Scientist: How can an antibody hold a surface that mixes exposed hydrophobic loops with helices full of charges of both signs? The target is a protein from Bacillota, annotated as a zinc-dependent hydrolase of the beta-lactamase fold.

The target sequence is: MISVNIQSSILISGNVKIYFDPIKMDKKYDADYIFITHSHYDHFSKEDILNIKNDKTVIVCPYDVYDNCLEMGFKESNVFKVKPYEEYNFRVIKFKTVPAYNVSKPFHPKENNWVGYVIEFEGQTYYIAGDTDGLDENLSINVDTAFIPIGGTYTMDALEASEFVNKLKPKAVVPIHYGMVVGDEKDLNKFIENVDSSIKVDVLL

The starting Fv is: VH: EVQLQQSGPELVQPGASVKISCKTSGYKYMYYLIHWVKQSHGKSLEWIGGIAVDYGIASYKQSFKDKATLTVDKSSSTAYMELNSLTSEDSAVYYCATTRFDYWGQGTLVTVSA VL: DILLTQSPAILSVSPGERVSFSCRASQSIKRYIHWFQQRINGSPRLLIEYAYYLESGIPSRFSGSGSGTDFTLTINSVESEDIADYYCQQSKSFLTTFGSGTKLEIK

Backbone model:
Amino acid sequence: MISVNIQSSILISGNVKIYFDPIKMDKKYDADYIFITHSHYDHFSKEDILNIKNDKTVIVCPYDVYDNCLEMGFKESNVFKVKPYEEYNFRVIKFKTVPAYNVSKPFHPKENNWVGYVIEFEGQTYYIAGDTDGLDENLSINVDTAFIPIGGTYTMDALEASEFVNKLKPKAVVPIHYGMVVGDEKDLNKFIENVDSSIKVDVLL
Amino acid sequence: EVQLQQSGPELVQPGASVKISCKTSGYKYMYYLIHWVKQSHGKSLEWIGGIAVDYGIASYKQSFKDKATLTVDKSSSTAYMELNSLTSEDSAVYYCATTRFDYWGQGTLVTVSA
Amino acid sequence: DILLTQSPAILSVSPGERVSFSCRASQSIKRYIHWFQQRINGSPRLLIEYAYYLESGIPSRFSGSGSGTDFTLTINSVESEDIADYYCQQSKSFLTTFGSGTKLEIK
Repeated sequence: MISVNIQSSILISGNVKIYFDPIKMDKKYDADYIFITHSHYDHFSKEDILNIKNDKTVIVCPYDVYDNCLEMGFKESNVFKVKPYEEYNFRVIKFKTVPAYNVSKPFHPKENNWVGYVIEFEGQTYYIAGDTDGLDENLSINVDTAFIPIGGTYTMDALEASEFVNKLKPKAVVPIHYGMVVGDEKDLNKFIENVDSSIKVDVLL
Repeated sequence: EVQLQQSGPELVQPGASVKISCKTSGYKYMYYLIHWVKQSHGKSLEWIGGIAVDYGIASYKQSFKDKATLTVDKSSSTAYMELNSLTSEDSAVYYCATTRFDYWGQGTLVTVSA
Repeated sequence: DILLTQSPAILSVSPGERVSFSCRASQSIKRYIHWFQQRINGSPRLLIEYAYYLESGIPSRFSGSGSGTDFTLTINSVESEDIADYYCQQSKSFLTTFGSGTKLEIK
């Protein structure tokens, strides 16, 4: 089961519950894994993480929020700091990190070593892009489902995202990071219109 | 409906500074930019810079880096542009606009007297 | 910086005529061109974004075309309310730029 509740807050649920950039979370305390792409407050929310964590929860995070994660009461052996181009095997989940940054926009500098995730879980592969432009070095990613920002301003807009997706060629794409502020159905429609018909577009927001 | 309301016209002395405001209403969330644009009399539109309202991060055209300072007060949804060391070449109408330039303020006339 | 050159500087046409405005970019900007109208004493008004997409509330007599470096705004049948200055703007770069403008006059 896959859900997106707001922005880039993703839940992939199977034998375990895997959260990405959790925002606007109820107090469920049910997270097995939490993955953080970067330290912006709409992706790294201490309050929302505390609402879903329990004593067994594993968190994967960039270096710049590692100490914050330790202070939140995670068991130290369950906190993993990452930078781009790393590979981990938690047996239930295999994952790689990839870069996530803006080429010319000032909001997500390459120097921050922020990440997207390529996840293998229960026979499926997922690319969670994070807040990024369409990077040429990420075009080698081969996945079943890609979660791609389309909202513009801080990330790819609908046209940039469709061009990137058409080069990436996942089996399915889930558009994220839209509809909160200035994005609306027109941006989603532009994205859908420009994605190759061979790629399934799953609208979960 | 999104609306941008700018502060009124300014008549200022050379060498002074001026601070123009742009109040935004009609957005539910803080995820937008406020752009600032200069239009000298009889001339084209010139982008000065933009500020992300939620992050407070400003970017500038190179020629305005030492002239303009962009700030935002999130609690009042008001963006500001301060122009320093004014000369007659700074006399213009200044506009604020939203992220995709789809909403514009009414413009603020700045006149630098000789 | 990406330079946008608009030509001609002035278009003078009769009511009901078809008119076209040209905008040329100094480098490829794909479809990242937008068109604006500015009536006398008014603020700029967005007409068309991403070369083709007509903004809500804009009359269907306005259309846009082009890709790469050469772009066109067209008014199919000019009306007196269309007297204005017209600007193109590129968003291929975050450091956005506007064209020099074309004034539309009605004979």

Colleague: Numbering runs sequentially along each chain; binder residues carry VH or VL, and the rest are the target's. Every structure and binding outcome here is computed, with no experiment behind it. Each trial modifies the incumbent, the best design so far.

Scientist: VL Tyr53 lies against Lys190 and hydrogen-bonds to Glu193, while VL Phe94 rests on Pro106 and Phe107. Will the target be bound less tightly after changing VL tyrosine 53 to histidine and VL phenylalanine 94 to proline?

Colleague: Yes, far less tightly, by prediction. No reliable binding arrangement emerges. Losing two large aromatic contacts may be responsible, but their shares can't be separated.

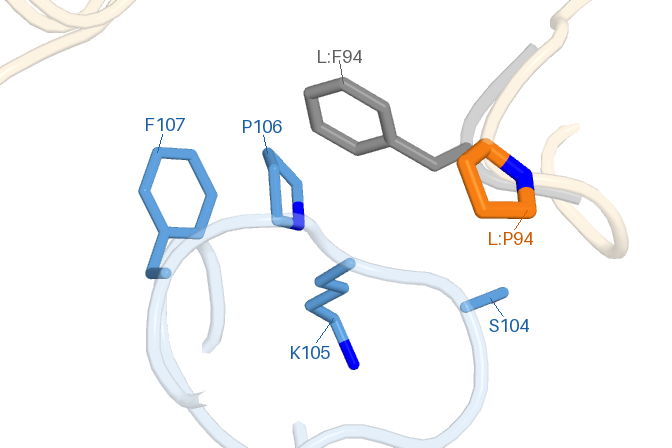
VL phenylalanine 94 to proline is overlaid on the earlier pose near Pro106 and Phe107, with the old side chain gray, the new orange and the target blue. In every panel, a dashed line is a polar contact in that particular model; only those that persist from model to model count as bonds in the text.

Scientist: VH Tyr31 touches Asp42, Met180 and Val181; VH Ala52 touches Phe107 and Tyr154. Could VH tyrosine 31 to asparagine with VH alanine 52 to serine cost some grip?

Colleague: No, the predicted grip tightens, and both changes stay. VH Asn31 hydrogen-bonds to Tyr154, VH Ser52 only grazes its neighbors, and VH Tyr29 gains Val182 and a bond to the Gly183 backbone. The smaller residue at VH 31 may let the loop settle closer.

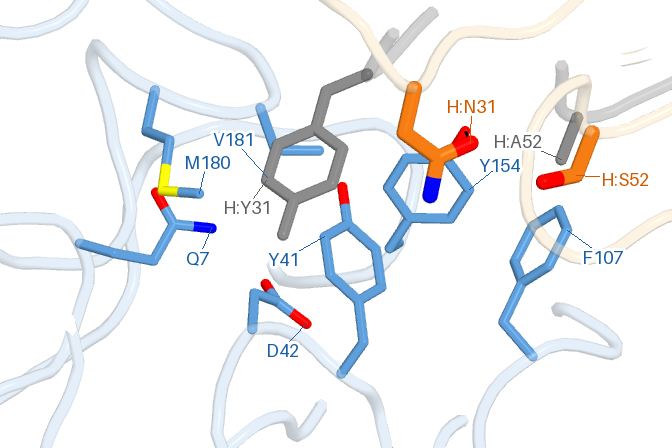
VH tyrosine 31 to asparagine and VH alanine 52 to serine appear with Phe107, Tyr154, Met180 and Val181.

Scientist: VH Tyr29 lies along Val181 to Gly183, VL Arg31 meets Leu159 and Asn194, and VL Tyr32 bonds to Glu160's backbone. Should binding hold, rise or fall with VH tyrosine 29 to methionine, VL arginine 31 to serine and VL tyrosine 32 to glutamate?

Colleague: It is expected to fall steeply, and the complex can't be placed with confidence. An acid near Asp157 and Glu160 is a plausible cause, though three sets of contacts change together.

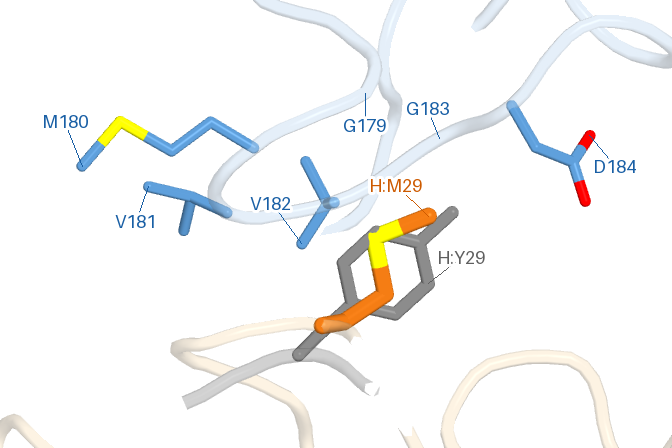
VH tyrosine 29 to methionine is shown beside Val181, Val182 and Gly183.

Scientist: Is VL tyrosine 32 to histidine deleterious, given that the tyrosine leans on Glu160 and bonds to its backbone?

Colleague: No, it is predicted to be advantageous, and joins the incumbent. VL His32 hydrogen-bonds to Asp157. A compact ring that donates to a carboxylate seems to suit this acidic patch.

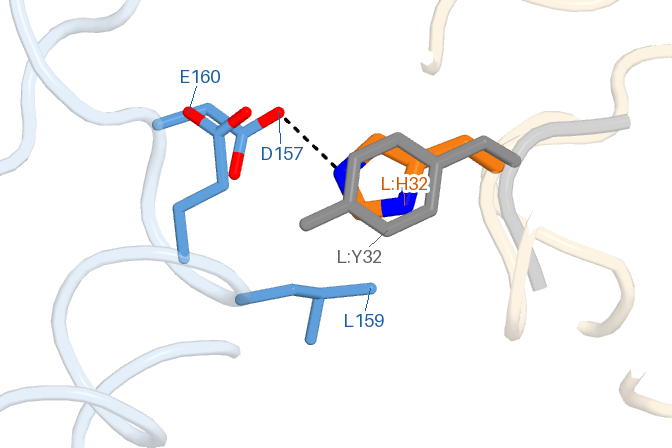
VL tyrosine 32 to histidine appears with Asp157, Leu159 and Glu160.

Scientist: VH Tyr29 contacts Val181 to Gly183, VH Asn31 bonds to Tyr154, and VL Glu49 pairs with Lys190. How is binding affected by VH tyrosine 29 to phenylalanine, VH asparagine 31 to alanine and VL glutamate 49 to methionine?

Colleague: They erode predicted binding. VH Ala31 touches Val181, but the other two find no lasting partner. Losing two hydrogen bonds and a salt bridge probably outweighs the new packing.

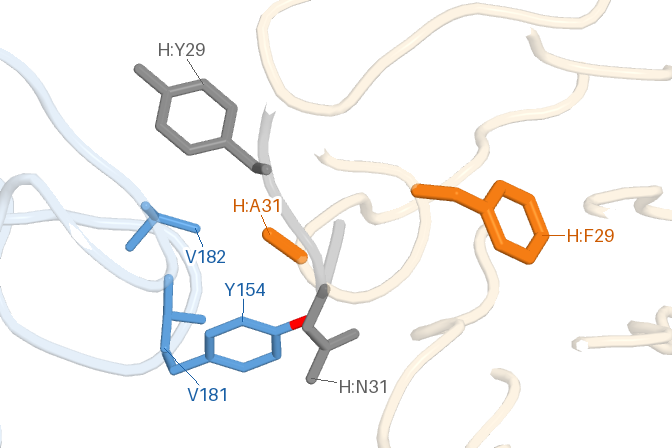
VH tyrosine 29 to phenylalanine and VH asparagine 31 to alanine appear near Tyr154, Val181 and Val182, with the old binder overlaid on the new pose.

Scientist: VL His32 bonds to Asp157, VL Glu55 grazes Lys186, and VL Phe94 covers Lys105 to Phe107. Will binding be looser after VL histidine 32 to aspartate, VL glutamate 55 to aspartate and VL phenylalanine 94 to leucine?

Colleague: Yes, much looser in the model. VL Asp32 faces Asp157's negative charge, VL Leu94 scarcely reaches Pro106, and VL Asp55 stays marginal. Repulsion and lost packing could both contribute.

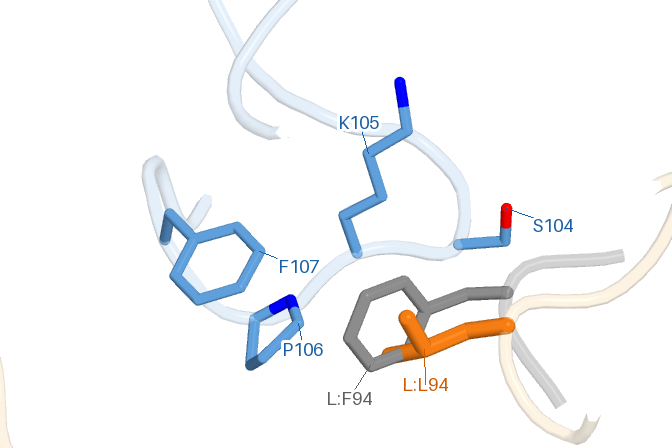
VL phenylalanine 94 to leucine is shown against Lys105, Pro106 and Phe107.

Scientist: VH Met30 just brushes Tyr41 and Met180. Could VH methionine 30 to isoleucine weaken the grip?

Colleague: No, the computed grip is about the same. VH Ile30 settles against Tyr41, apparently too small a gain to displace the incumbent.

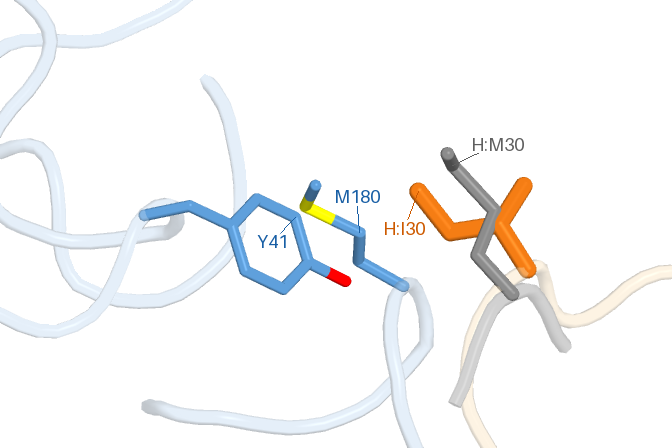
VH methionine 30 to isoleucine appears with Tyr41 and Met180.

Scientist: VH Leu33 sits on Phe107, Thr153 and Tyr154, and VH Asp54 on Tyr41. Would VH leucine 33 to tyrosine with VH aspartate 54 to asparagine keep, gain or lose binding?

Colleague: It is likely to keep it, so the incumbent stands. VH Tyr33 still covers Phe107 and Thr153, while VH Asn54 drifts from Tyr41. A ring seems able to supply the leucine's nonpolar surface.

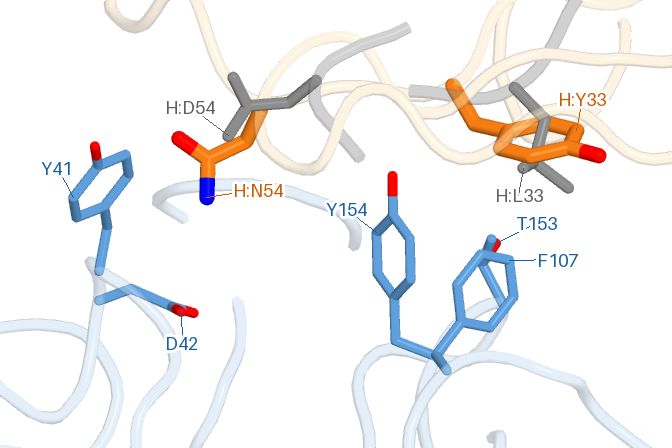
VH leucine 33 to tyrosine and VH aspartate 54 to asparagine appear with Tyr41, Phe107, Thr153 and Tyr154.

Scientist: VH Tyr29 still contacts Val181 to Gly183, and VH Ile57 meets Pro106 and Phe107. Is VH tyrosine 29 to leucine with VH isoleucine 57 to methionine harmful?

Colleague: No, the pair is predicted neutral and isn't kept. VH Met57 retains both partners, VH Leu29 has no steady one, and VH Asn31 swaps Tyr154 for Tyr41 and Val181. So the tyrosine looks dispensable, which points to the accompanying changes in its earlier trials.

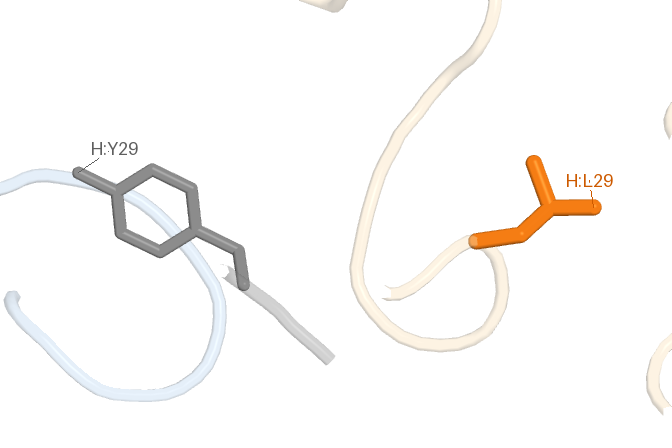
VH tyrosine 29 to leucine is shown with the old binder overlaid on the new pose and no target residue near enough to draw.

Scientist: VL Phe94 spans Lys105, Pro106 and Phe107. What does VL phenylalanine 94 to tryptophan do to binding?

Colleague: It leaves modelled binding about as is, and the phenylalanine stays. VL Trp94 covers the same residues, suggesting either ring suffices.

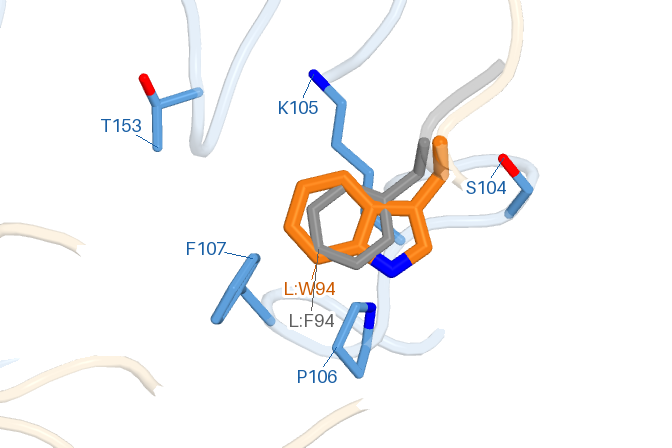
VL phenylalanine 94 to tryptophan appears with Lys105, Pro106 and Phe107.

Scientist: VH Asp54 touches Tyr41, VH Thr99 touches Thr153, and VL Ile29 has no regular partner. Will the target be held less tightly after VH aspartate 54 to proline, VH threonine 99 to serine and VL isoleucine 29 to valine?

Colleague: No, more tightly by prediction, and all three carry forward. VH Pro54 and VH Ser52 now lie against Tyr154, and VH Ser99 hydrogen-bonds to Thr153; VL Val29 stays out of contact. These gains may outweigh VH Asn31 losing its bond to Tyr154, though no change is isolated.

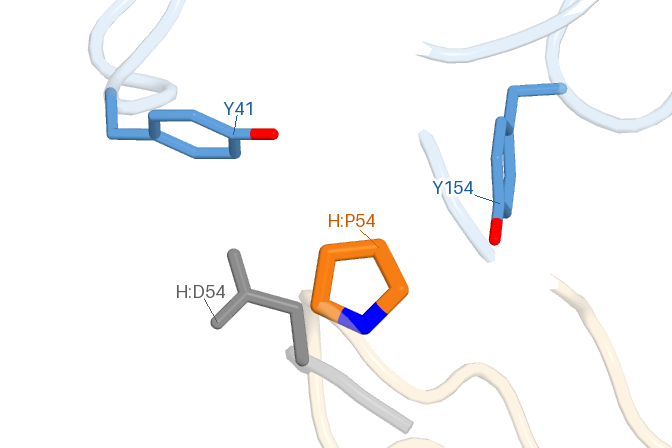
VH aspartate 54 to proline is shown with Tyr41 and Tyr154.

Scientist: VL Lys30 pairs with Glu163 but sits near Lys167; VL Arg31 touches Leu159 and bonds to Asn194. Could VL lysine 30 to methionine with VL arginine 31 to lysine cost grip?

Colleague: No, the expected grip holds, as does the incumbent. VL Met30 rests on Glu163, and VL Lys31 skims Leu159. Relief from Lys167's repulsion may offset the lost bonds.

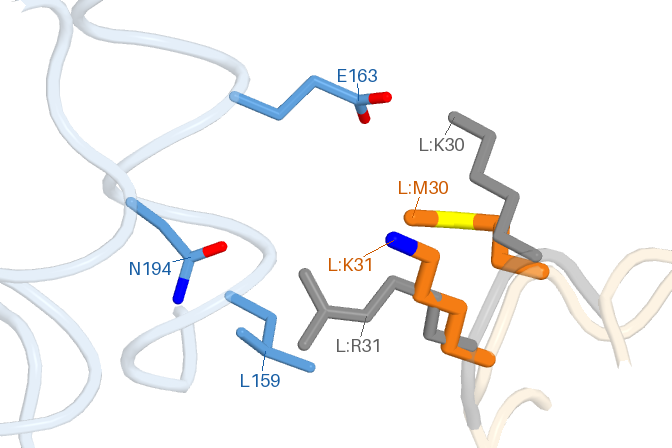
VL lysine 30 to methionine and VL arginine 31 to lysine appear with Leu159, Glu163 and Asn194.

Scientist: VH Tyr55 bonds to His40 and also touches Tyr41, Phe107 and Tyr154. Should VH tyrosine 55 to leucine keep, gain or lose binding?

Colleague: It is likely to keep it, without replacing the incumbent. VH Leu55 still contacts His40, Phe107 and Tyr154, so packing seems to matter more than the hydroxyl.

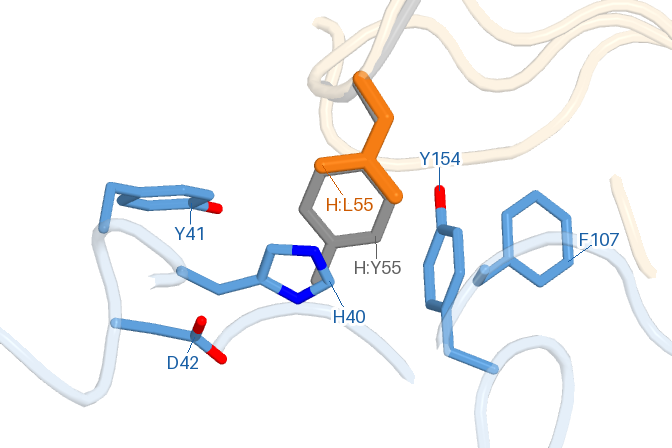
VH tyrosine 55 to leucine appears among His40, Tyr41, Phe107 and Tyr154.

Scientist: VH Leu33 rests on Phe107 and Thr153. Is VH leucine 33 to glutamate deleterious?

Colleague: Yes, severely so in the prediction. VH Glu33 keeps Thr153 but loses Phe107. Shielding a charge from water is probably costly where leucine and tyrosine both fit.

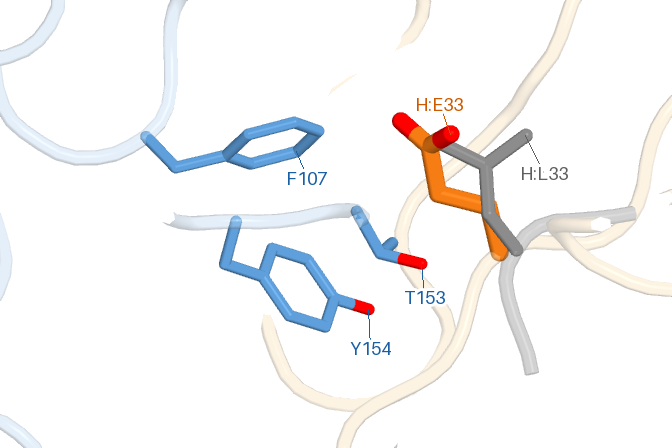
VH leucine 33 to glutamate is shown with Phe107, Thr153 and Tyr154.

Scientist: VH Met30 grazes Val181, and VL Glu49 forms a salt bridge with Lys190. How do VH methionine 30 to threonine and VL glutamate 49 to lysine affect binding?

Colleague: They sharply erode predicted binding. VH Thr30 hardly reaches Tyr41, while VL Lys49 confronts Lys190. Turning attraction into repulsion is the likelier cause, consistent with the milder loss in the trial containing methionine there.

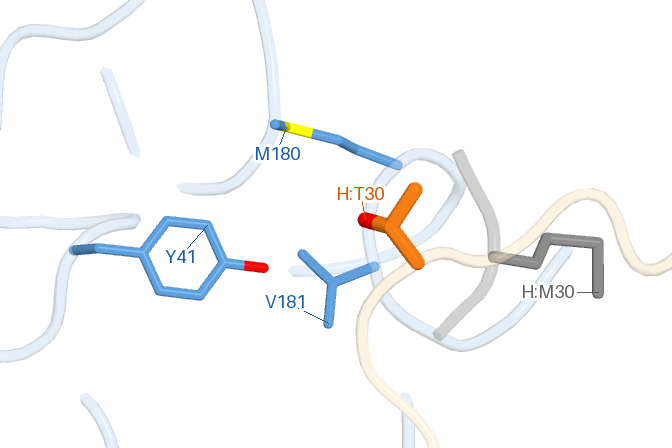
VH methionine 30 to threonine appears with Tyr41, Met180 and Val181.

Scientist: VH Tyr32 brushes Tyr154, VH Tyr55 bonds to His40 amid the aromatic residues, and VL Tyr52 has no steady contact. Will binding be looser after VH tyrosine 32 to proline, VH tyrosine 55 to leucine and VL tyrosine 52 to threonine?

Colleague: No, it is computed to be tighter, and all three are kept. VH Pro32 nestles against Tyr154, Val181 and Val182, with a backbone hydrogen bond to Tyr154. VH Leu55 packs as it did when neutral alone, and VL Thr52 finds no partner, so the proline is the likeliest contributor, though untested by itself.

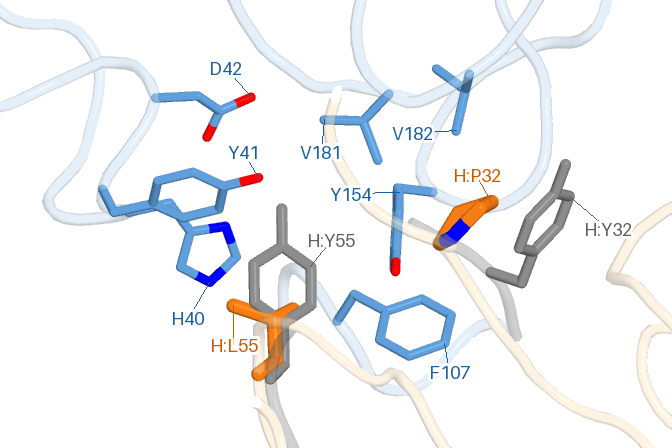
VH tyrosine 32 to proline and VH tyrosine 55 to leucine appear with His40, Phe107, Tyr154, Val181 and Val182.

Scientist: VH Ser52 touches Phe107 and bonds to Tyr154, VH Ser59 skims Pro106, and VL Tyr53 lies on Lys190, bonding to Glu193 and Asn194. Could VH serine 52 to methionine, VH serine 59 to methionine and VL tyrosine 53 to glutamate cost grip?

Colleague: Yes, the predicted grip loosens greatly. VH Met52 touches Phe107 and Tyr154, VH Met59 touches Pro106, and VL Glu53 pairs with Lys190. Yet the old hydrogen bonds vanish and VH Leu55 loses Phe107 and Tyr154, perhaps crowded out by the bulk at VH 52.

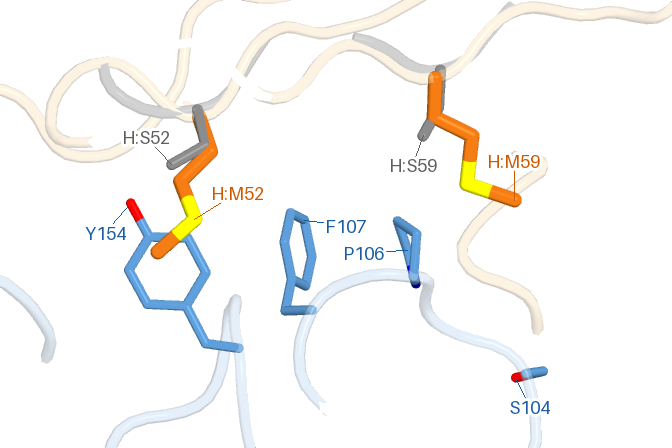
VH serine 52 to methionine and VH serine 59 to methionine appear with Pro106, Phe107 and Tyr154.

Scientist: Which design comes out best?

Colleague: The incumbent, with VH Asn31, Pro32, Ser52, Pro54, Leu55 and Ser99, plus VL Val29, His32 and Thr52. Its interface is confidently modelled, and its predicted binding is far better than the start's.

Its sequences are: VH: EVQLQQSGPELVQPGASVKISCKTSGYKYMNPLIHWVKQSHGKSLEWIGGISVPLGIASYKQSFKDKATLTVDKSSSTAYMELNSLTSEDSAVYYCATSRFDYWGQGTLVTVSA VL: DILLTQSPAILSVSPGERVSFSCRASQSVKRHIHWFQQRINGSPRLLIEYATYLESGIPSRFSGSGSGTDFTLTINSVESEDIADYYCQQSKSFLTTFGSGTKLEIK

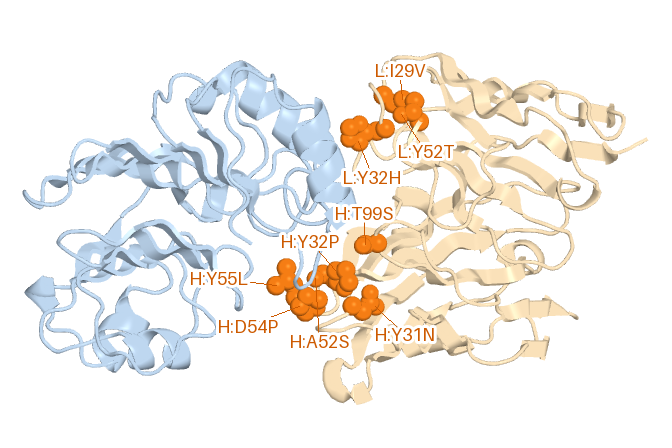
The final complex shows the target in pale blue and the binder in pale orange, with changed side chains as orange spheres.

Scientist: What does this target want from a binder?

Colleague: The predictions favor nonpolar cover over Pro106, Phe107, Tyr154 and Val181, from proline at VH 32, hydrophobic side chains at VH 33, 55 and 57, and an aromatic ring at VL 94. Serines at VH 52 and 99 add hydrogen bonds to Tyr154 and Thr153.

On the charged side, they favor histidine at VL 32 for Asp157, glutamate at VL 49 for Lys190, and tyrosine at VL 53 for Lys190, Glu193 and Asn194. VL Tyr50 on Asp157 and VH Arg100 on Asp187 persist, but are never varied.

They most directly disfavor an acid at VH 33. On evidence from combined changes, they also argue against acids at VL 32, lysine at VL 49, bulk at VH 52, and smaller side chains at VL 53 or VL 94.